The target is an AMMECR1 domain-containing protein from Candidatus Marsarchaeota group 2: MGIELARYAKRKVASALGQRVDATPIIVEGRSVDGAFVTITIENNLRGCMGYVGVRQPLLKAVERAAMAAAFEDPRFPPLRSGELPLSVFEVTLLGPLRPLASRAPQELAASIQLGVHGLLVRRMGFSGLLLPQVAVEYGWGASEFLSQTCLKAGLPEDCWCQPDTEVYLFEGKWFSESG

The starting design is a 63-residue minibinder: MSEEYKKRVVELVKKHGGEVDPSSDLEILNFFVEDGKVNVVLIEKDKNGKRIPKPLKFPSKLN

Computed backbone of the complex, before any changes:
């Protein structure tokens, strides 16, 4: 089912680019998610990544919205071109709800994080940053490093998660690549 | 940073009702949609290369 979602995301982008696509339906019995990201890579390099969090939506709608945004609305890249699709690898990340960490002691915050399961969202004074769970696994980070990197992603000092007025949220994330 | 990337950053900010100095070197550090709002962190570099982070939030107009 997860690989089918990654292929579904790619087919939606292919259809938007005017390619003929197999319309075989994917069966997801009324499932909803609290967010989705789509990550597109070409030759292991980022080509687009966009996502939505904090709003519960039907699964396929969330994946389609994220796929279209990653392919065409990521300002770091030009809109994806038809000739790039065969070279691309799509990955879907499904998100659970944002949950605030109640603890303010840095060691307790770090201990609350399950690497490879939790993504992070950090918020302070109008700055926000988000990292998906697979990122910590890819870089081999421990929980404190994951927190620090999420702060840096938000444009905040790397130790900002130690401050009492910094909001730290966990969310569960499961990711699936079209190429295992 | 290419001028093409810079134009797209400026267009993104304008599309969502924000402002950015188009003469600055710009980098998008993070962006995502939460609760109907686009959350963006820009890095502006001043003439000395100092990184100045700038948070921007707009109502989402994507889709």
């Amino acid at each position: 089912m997860g690989i089918e979602l990654a292929r579904y995301a790619k087919r939606k982008v292919a259809s938007a680019l005017g390619q003929r696509v197999d319309a075989t339906p994917i069966i997801v019995e009324g499932r909803s998610v609290d967010g989705a990201f789509v990550t597109i890579t070409i030759e292991n390099n980022l080509r687009g990544c966009m996502g939505y969090v904090g709003v519960r939506q039907p699964l396929l709608k969330a994946v389609e919205r994220a796929a279209m945004a990653a392919a065409f609305e990521d300002p770091r890249f030009p809109p994806l071109r038809s000739g790039e699709l065969p070279l691309s690898v799509f990955e879907v990340t499904l998100l659970g709800p944002l949950r605030p960490l109640a603890s303010r002691a840095p060691q307790e915050l770090a201990a609350s994080i399950q690497l490879g399961v939790h993504g992070l969202l950090v918020r302070r004074m109008g700055f926000s940053g988000l990292l998906l769970p697979q990122v910590a696994v890819e870089y081999g980070w421990g929980a404190s490093e994951f927190l620090s990197q999420t702060c840096l992603k938000a444009g905040l000092p790397e130790d900002c998660w130690c401050q009492p007025d910094t909001e730290v949220y966990l969310f569960e994330g499961k990711w699936f690549s079209e190429s295992g | 940073m290419s001028e093409e990337y810079k134009k797209r950053v400026v267009e993104l900010v304008k599309k969502h009702g924000g402002e950015v100095d188009p003469s600055s070197d710009l980098e998008i550090l993070n962006f995502f949609v939460e609760d109907g709002k686009v959350n963006v962190v820009l890095i502006e570099k001043d003439k000395n290369g100092k990184r100045i982070p700038k948070p921007l939030k707009f109502p989402s107009k994507l889709n």

At the site, the binder's first strand pairs with the backbone of target Gly51 and Val53. Its first helix lies against the target loop from Asp74 to Pro78, while its second and third strands reach toward target Phe127 and Ala154. Nothing here has been assayed: the structures and all effects on binding are a model's predictions.

Each variant is made from the incumbent, the best design so far, and compared with it. Mutations are always in the binder.

## Variant 1

Q: What happens on changing Lys15 to Glu and Phe32 to Val? Lys15, in the helix, has no lasting target contact. Phe32, in the first strand, nestles among target Phe37, Val53, Leu121 and Ser128 through Leu130.

A: The pair is predicted to weaken binding greatly, and no reliable bound arrangement emerges. Valine is probably too small to fill the hydrophobic patch under the ring, though the charge reversal may contribute.

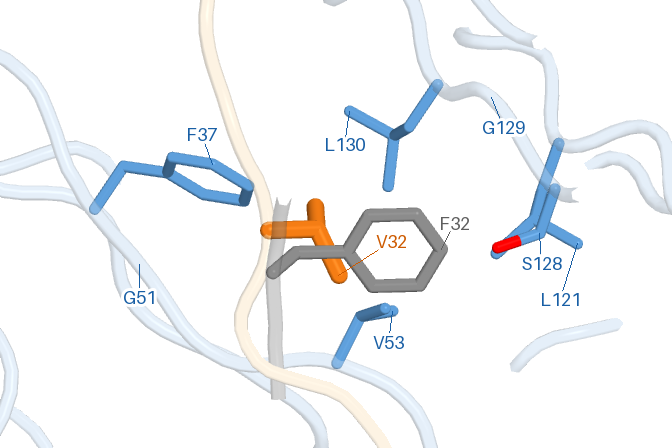
Phe32 to Val, with the old side chain gray, the new one orange, and target residues including Phe37, Leu121 and Leu130 blue. In every panel, a dashed line is a polar contact in that particular model; only those that persist from model to model count as bonds in the text.

## Variant 2

Q: What about Phe31 to Ile with Phe58 to Tyr? First-strand Phe31 rests against target Met50, Asp74, Pro75 and Arg76; third-strand Phe58 has no steady partner.

A: Predicted binding strengthens greatly, and this becomes the incumbent. Ile31 keeps those contacts except Asp74, and Tyr58 grazes target Pro75. A compact, branched side chain may fit beside the target loop better than a ring, but neither mutation is tested alone.

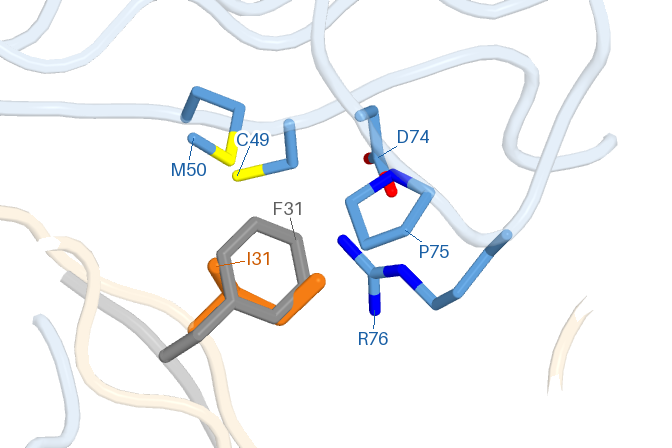
Phe31 to Ile beside target Met50, Asp74, Pro75 and Arg76.

## Variant 3

Q: How do Phe32 to Asp and Val33 to Glu fare? Phe32 covers target Phe37 and Leu130. Val33 touches target Tyr52 and pairs its backbone with target Gly51 and Val53.

A: They are predicted to weaken binding sharply, leaving the binder's placement uncertain. Burying carboxylates on this largely nonpolar surface would probably strip them of water without supplying partners.

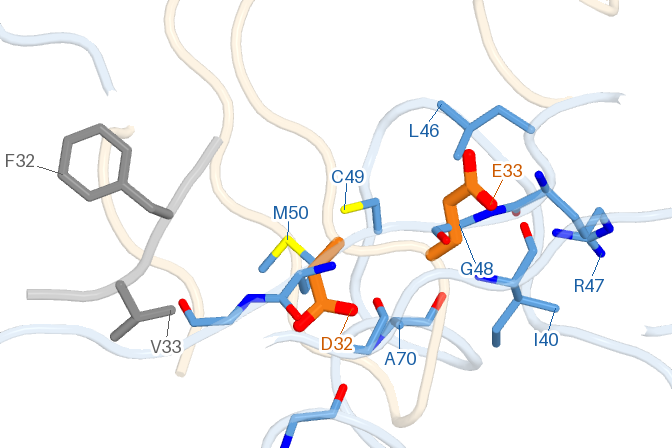
Phe32 to Asp and Val33 to Glu, laid onto the earlier design's pose, with target Cys49, Met50 and Gly51.

## Variant 4

Q: What follows from Arg8 to Lys, Ile31 to Phe and Val33 to Glu? Helix residue Arg8 hydrogen-bonds to the backbone of target Pro75 and Phe77. Ile31 touches target Met50, Pro75 and Arg76, and Val33 pairs with the target strand.

A: Binding is expected to weaken greatly, and the model finds no convincing complex. Glu33 is again a suspect, although losing arginine's branched hydrogen-bonding tip or restoring Phe31 could also matter.

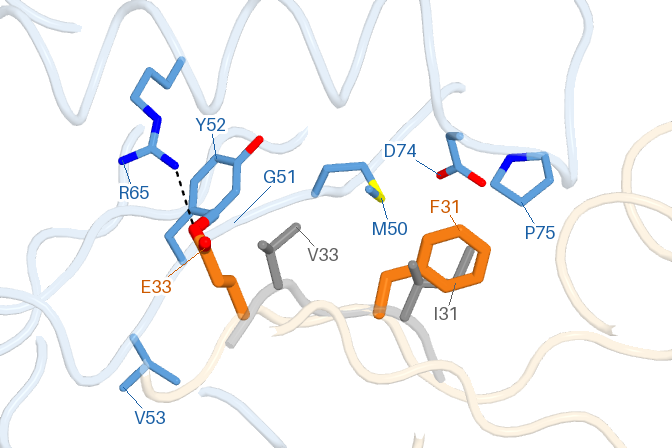
Ile31 to Phe and Val33 to Glu near target Met50, Tyr52 and Pro75.

## Variant 5

Q: What do Ile28 to Glu and Lys61 to Asn do? First-strand Ile28 leans on target Pro75 and Arg76, while loop residue Lys61 forms a salt bridge with target Glu73.

A: Together they are predicted to weaken binding severely, with no dependable docking. Removing a nonpolar contact and a charge pair at once is a plausible cause.

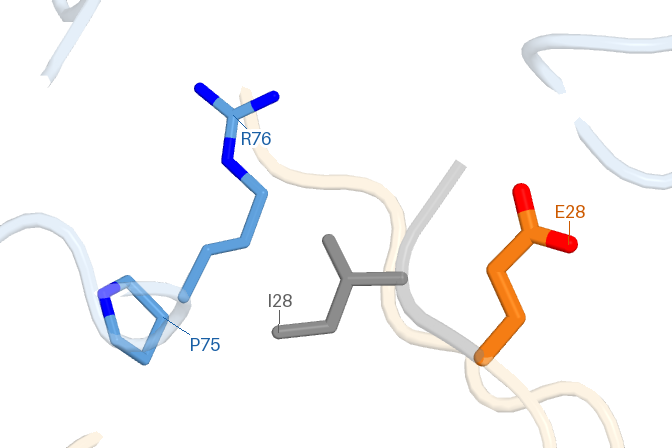
Ile28 to Glu beside target Pro75 and Arg76.

## Variant 6

Q: What about Asn30 to Ser, Val41 to Thr and Pro55 to Ser, one in each strand? Asn30 hydrogen-bonds to the backbone of target Leu130 and touches target Lys153. Val41 meets target Ala154, and Pro55 meets target Phe127.

A: This set is predicted to strengthen binding, and all three mutations enter the incumbent. Those contacts persist, while Thr41 and Ser55 add hydrogen bonds to the backbone of target Ser128 and Gly126, respectively. Small hydroxyl side chains seem to suit this exposed backbone, though their separate contributions are unknown.

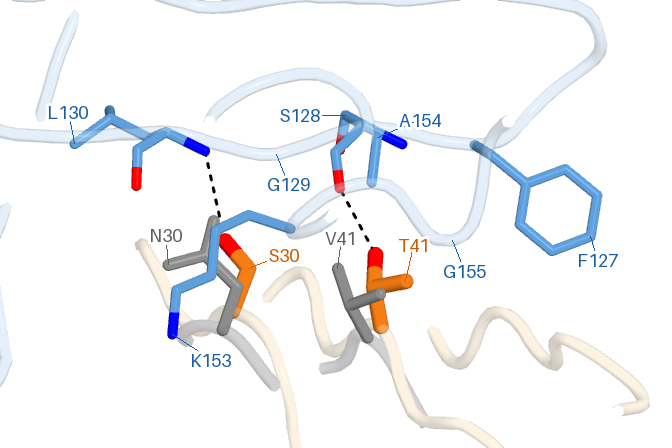
Val41 to Thr and Asn30 to Ser with target Ser128, Leu130, Lys153 and Ala154.

## Variant 7

Q: How does the design respond to Ile28 to Gln and Leu29 to Ile? Ile28 contacts target Arg76, and Leu29 contacts target Lys153.

A: Modelled binding weakens greatly. The positions trade partners: Gln28 hydrogen-bonds to the backbone of target Lys153, and Ile29 meets target Arg76. Binder Ser30 loses its bond to target Leu130, suggesting that this stretch of strand shifts unfavorably.

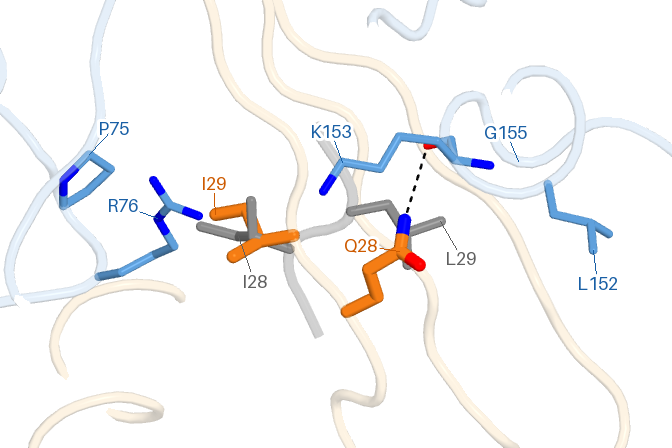
Leu29 to Ile and Ile28 to Gln near target Arg76 and Lys153.

## Variant 8

Q: What comes of Val33 to Met and Asn39 to His? Val33 lies against target Tyr52, while second-strand Asn39 only brushes target Ser128.

A: Predicted binding is essentially unchanged, so the incumbent stays. Met33 keeps the backbone pairing and reaches target Met50 and Ala69; His39 remains marginal. The pairing may matter more here than extra side-chain contact.

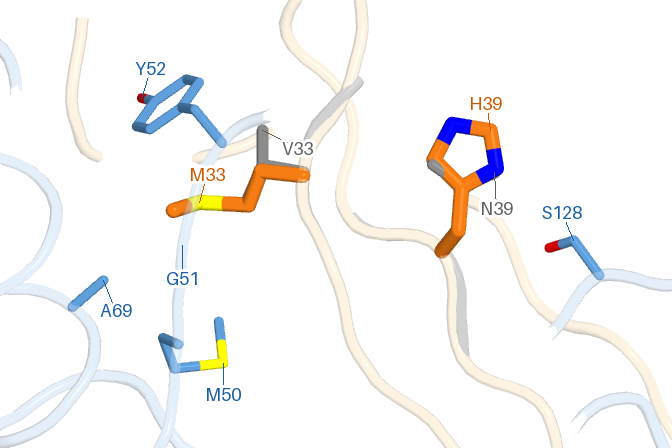
Val33 to Met and Asn39 to His with target Met50, Tyr52, Ala69 and Ser128.

## Variant 9

Q: What about Ile28 to Phe, Ser30 to Leu and Ile31 to Lys? Ile28 touches target Arg76, Ser30 bonds to the backbone of target Leu130, and Ile31 sits against target Met50, Pro75 and Arg76.

A: The trio is predicted to weaken binding drastically, and no trustworthy placement results. Leucine cannot offer a side-chain hydrogen bond, and lysine would bring positive charge near target Arg76. Either could be responsible, as could the bulk of Phe28.

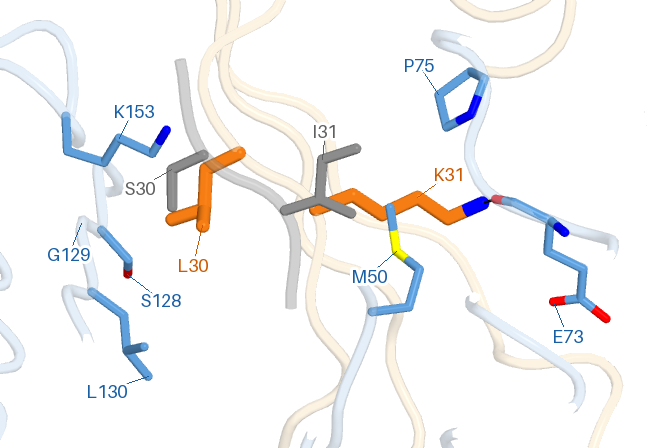
Ile31 to Lys and Ser30 to Leu near target Met50, Pro75 and Leu130.

## Variant 10

Q: What is the effect of Tyr5 to Met, Arg8 to Val and Glu34 to Asp? In the helix, Tyr5 touches target Arg76, and Arg8 touches target Phe77 and Pro78. First-strand Glu34 forms a salt bridge with target Arg123.

A: Computed binding weakens greatly. Asp34 preserves the salt bridge, but Val8 loses touch with the target and Met5 moves to target Phe77 and Pro78. The altered helix face seems the likelier cause.

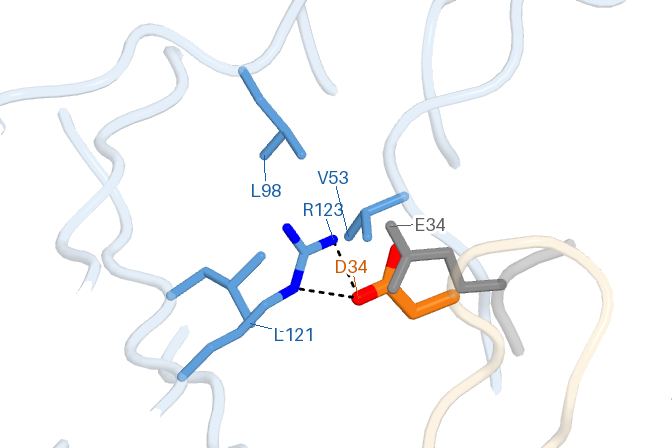
Glu34 to Asp beside target Val53 and Arg123.

## Variant 11

Q: How do Tyr5 to Phe and Tyr58 to Phe fare? Tyr5 rests on target Arg76, and Tyr58 skims target Pro75.

A: Removing both hydroxyls is predicted to weaken binding by a wide margin. Phe5 touches target Pro75 and Arg76, but Phe58 has no steady contact, and binder Arg8 and Leu12 lose their packing against the target loop. One or both hydroxyls may help position the helix.

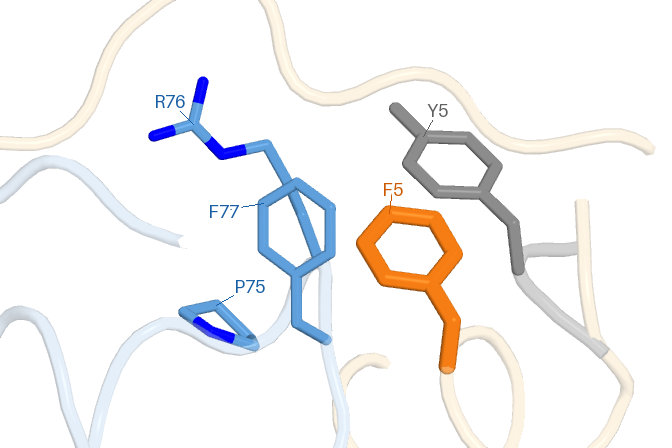
Tyr5 to Phe beside target Pro75, Arg76 and Phe77.

## Variant 12

Q: What happens with Val33 to Leu and Pro53 to Leu? Val33 pairs with the target strand, and third-strand Pro53 lies on target Phe127 and Gly155.

A: These mutations are predicted to weaken binding. Both leucines retain the earlier contacts, and Leu33 also reaches target Met50, so the contacts do not explain the decline.

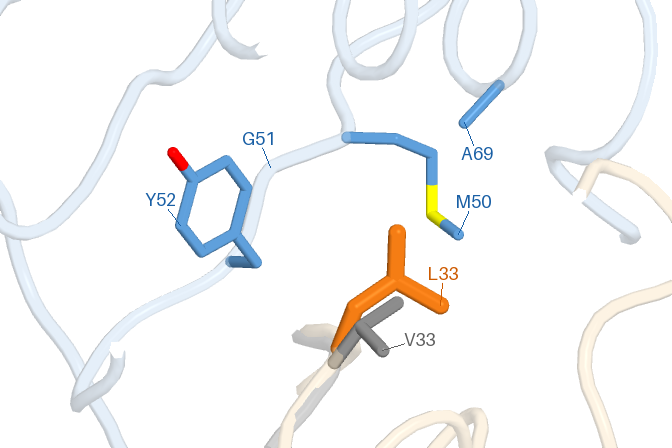
Val33 to Leu with target Met50, Gly51, Tyr52 and Ala69.

## Variant 13

Q: What about Arg8 to Ala, Ile31 to Asn and Leu62 to Glu? Arg8 contacts target Phe77 and Pro78, and Ile31 contacts target Met50, Pro75 and Arg76. Loop residue Leu62 meets target Met68, Ala69 and Glu73.

A: A large weakening of binding is predicted. Asn31 gains hydrogen bonds to target Cys49, Asp74 and Arg76, but Ala8 disengages and Glu62 merely grazes target Arg65. The new polar bonds apparently cannot repay the lost packing.

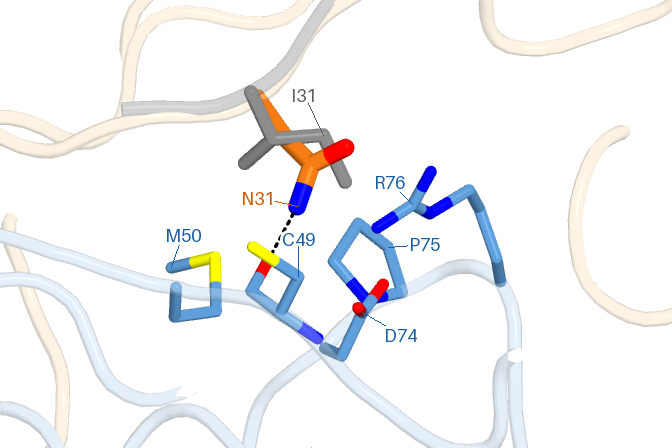
Ile31 to Asn among target Cys49, Met50, Asp74 and Arg76.

## Variant 14

Q: What do Leu26 to Ile, Ser30 to Asn and Asn39 to Leu do? First-strand Leu26 has no regular target contact, Ser30 bonds to target Leu130, and Asn39 brushes target Ser128.

A: Binding is expected to stay about level, and the incumbent is kept. Asn30 retains the hydrogen bond and adds contact with target Gly129, while Ile26 and Leu39 remain peripheral. Position 30 seems to accept either small polar residue.

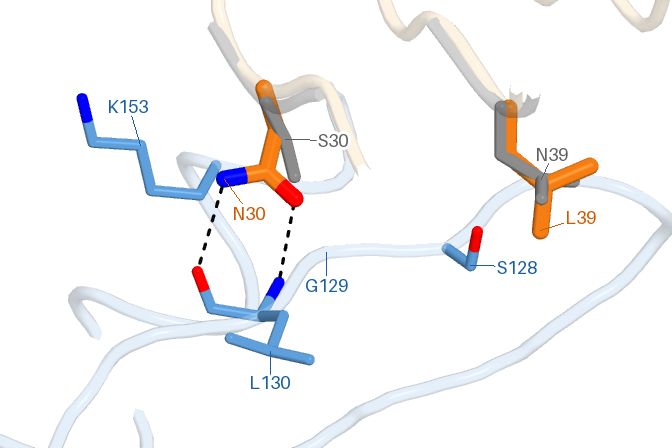
Ser30 to Asn and Asn39 to Leu near target Ser128, Gly129 and Leu130.

## Variant 15

Q: What if Ser30 to Asn comes with Val38 to Ser? Ser30 engages target Leu130 and Lys153, and second-strand Val38 only just reaches target Met50.

A: The combination is predicted to strengthen binding and becomes the incumbent. Asn30 keeps the hydrogen bond, and both it and binder Phe32 gain contact with target Gly129. Ser38 has no steady partner. Since Asn30 also appears in the neutral variant 14, Ser38 may contribute, though its contacts do not show how.

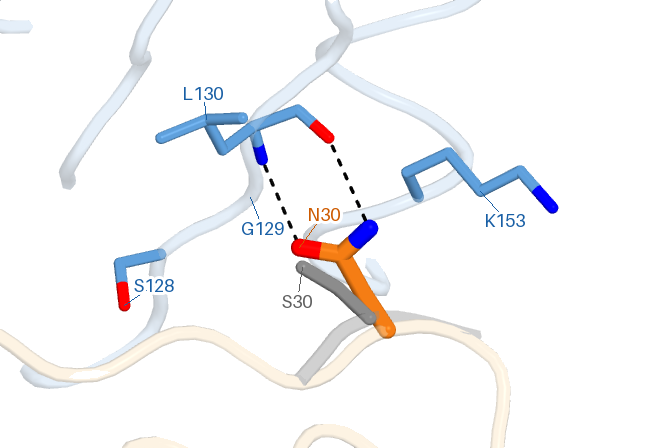
Ser30 to Asn with target Gly129, Leu130 and Lys153.

## Variant 16

Q: What follows from Arg8 to Phe, Leu12 to Ile and Asn63 to Asp? Arg8 hydrogen-bonds to the backbone of target Pro75 and lies along target Phe77 and Pro78. Leu12 also touches Pro75, while terminal Asn63 skims the target around Tyr52 and Gln57.

A: Predicted binding weakens steeply. Phe8 and Ile12 scarcely reach target Pro75. Asp63 gains a backbone hydrogen bond with target Gln57, but the loosened helix probably outweighs it.

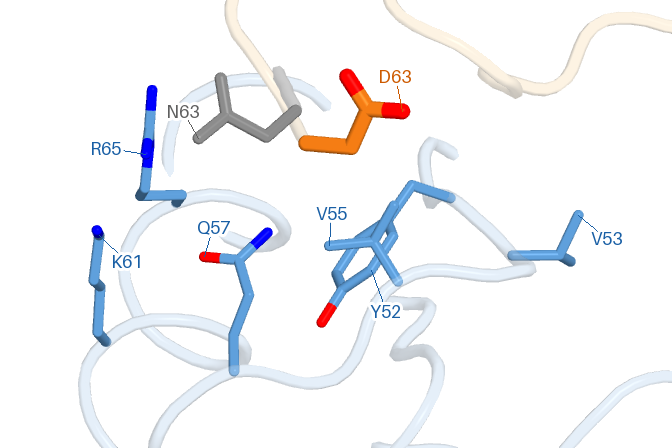
Asn63 to Asp near target Tyr52, Gln57 and Arg65.

## Variant 17

Q: How do Ile31 to Trp, Glu34 to Tyr and Lys57 to Thr fare? Ile31 touches target Met50, Pro75 and Arg76, and Glu34 pairs with target Arg123. Third-strand Lys57 hydrogen-bonds to the backbone of target Gly126.

A: They are predicted to weaken binding greatly. Trp31 loses target Arg76, Tyr34 exchanges the salt bridge for contact with target Leu98, and Thr57 disengages. Any of these losses might contribute.

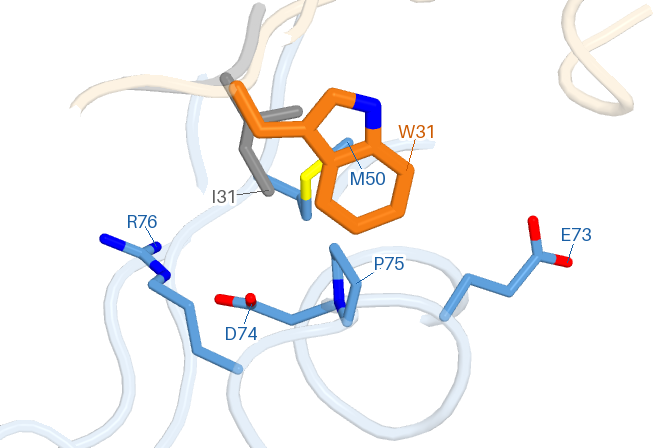
Ile31 to Trp beside target Met50, Pro75 and Arg76.

## What the target wants

The best design overall is variant 15, with far stronger predicted binding than the start and a confidently modelled interface. It carries Phe31 to Ile, Val38 to Ser, Val41 to Thr, Pro55 to Ser and Phe58 to Tyr, with Asn30 restored.

Its sequence is: MSEEYKKRVVELVKKHGGEVDPSSDLEILNIFVEDGKSNVTLIEKDKNGKRIPKSLKYPSKLN

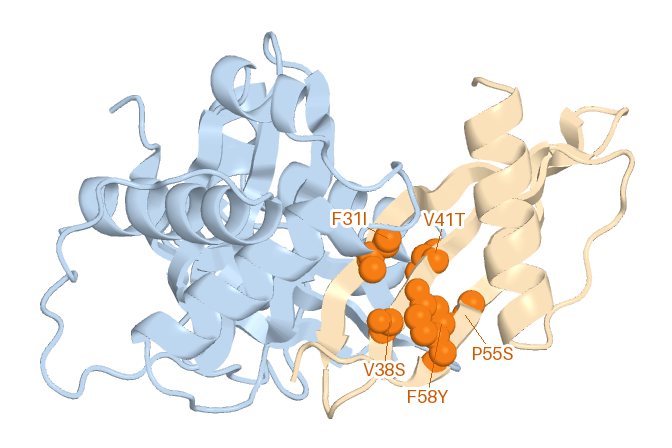
The whole final complex, with the target pale blue, the binder pale orange, and side chains that differ from the start as orange spheres.

Every variant combines mutations, so preferences at single positions are inferences. The predictions favor a first strand that pairs with target Gly51 and Val53 through a nonpolar residue such as Val33 or Met33. Along it, they favor Phe32 on the hydrophobic patch, Ile28 and Ile31 against the target loop, Asn or Ser at position 30, and an acidic residue 34 facing target Arg123.

Around that strand, they favor keeping binder Tyr5, Arg8, Leu12 and Tyr58 near the target loop, with small hydroxyl side chains at 41 and 55 to meet target backbone. They disfavor charges at binder positions 28 and 31 through 33, a large ring at 31, and replacing Arg8. New contacts alone do not ensure better predicted binding, especially when existing packing is given up.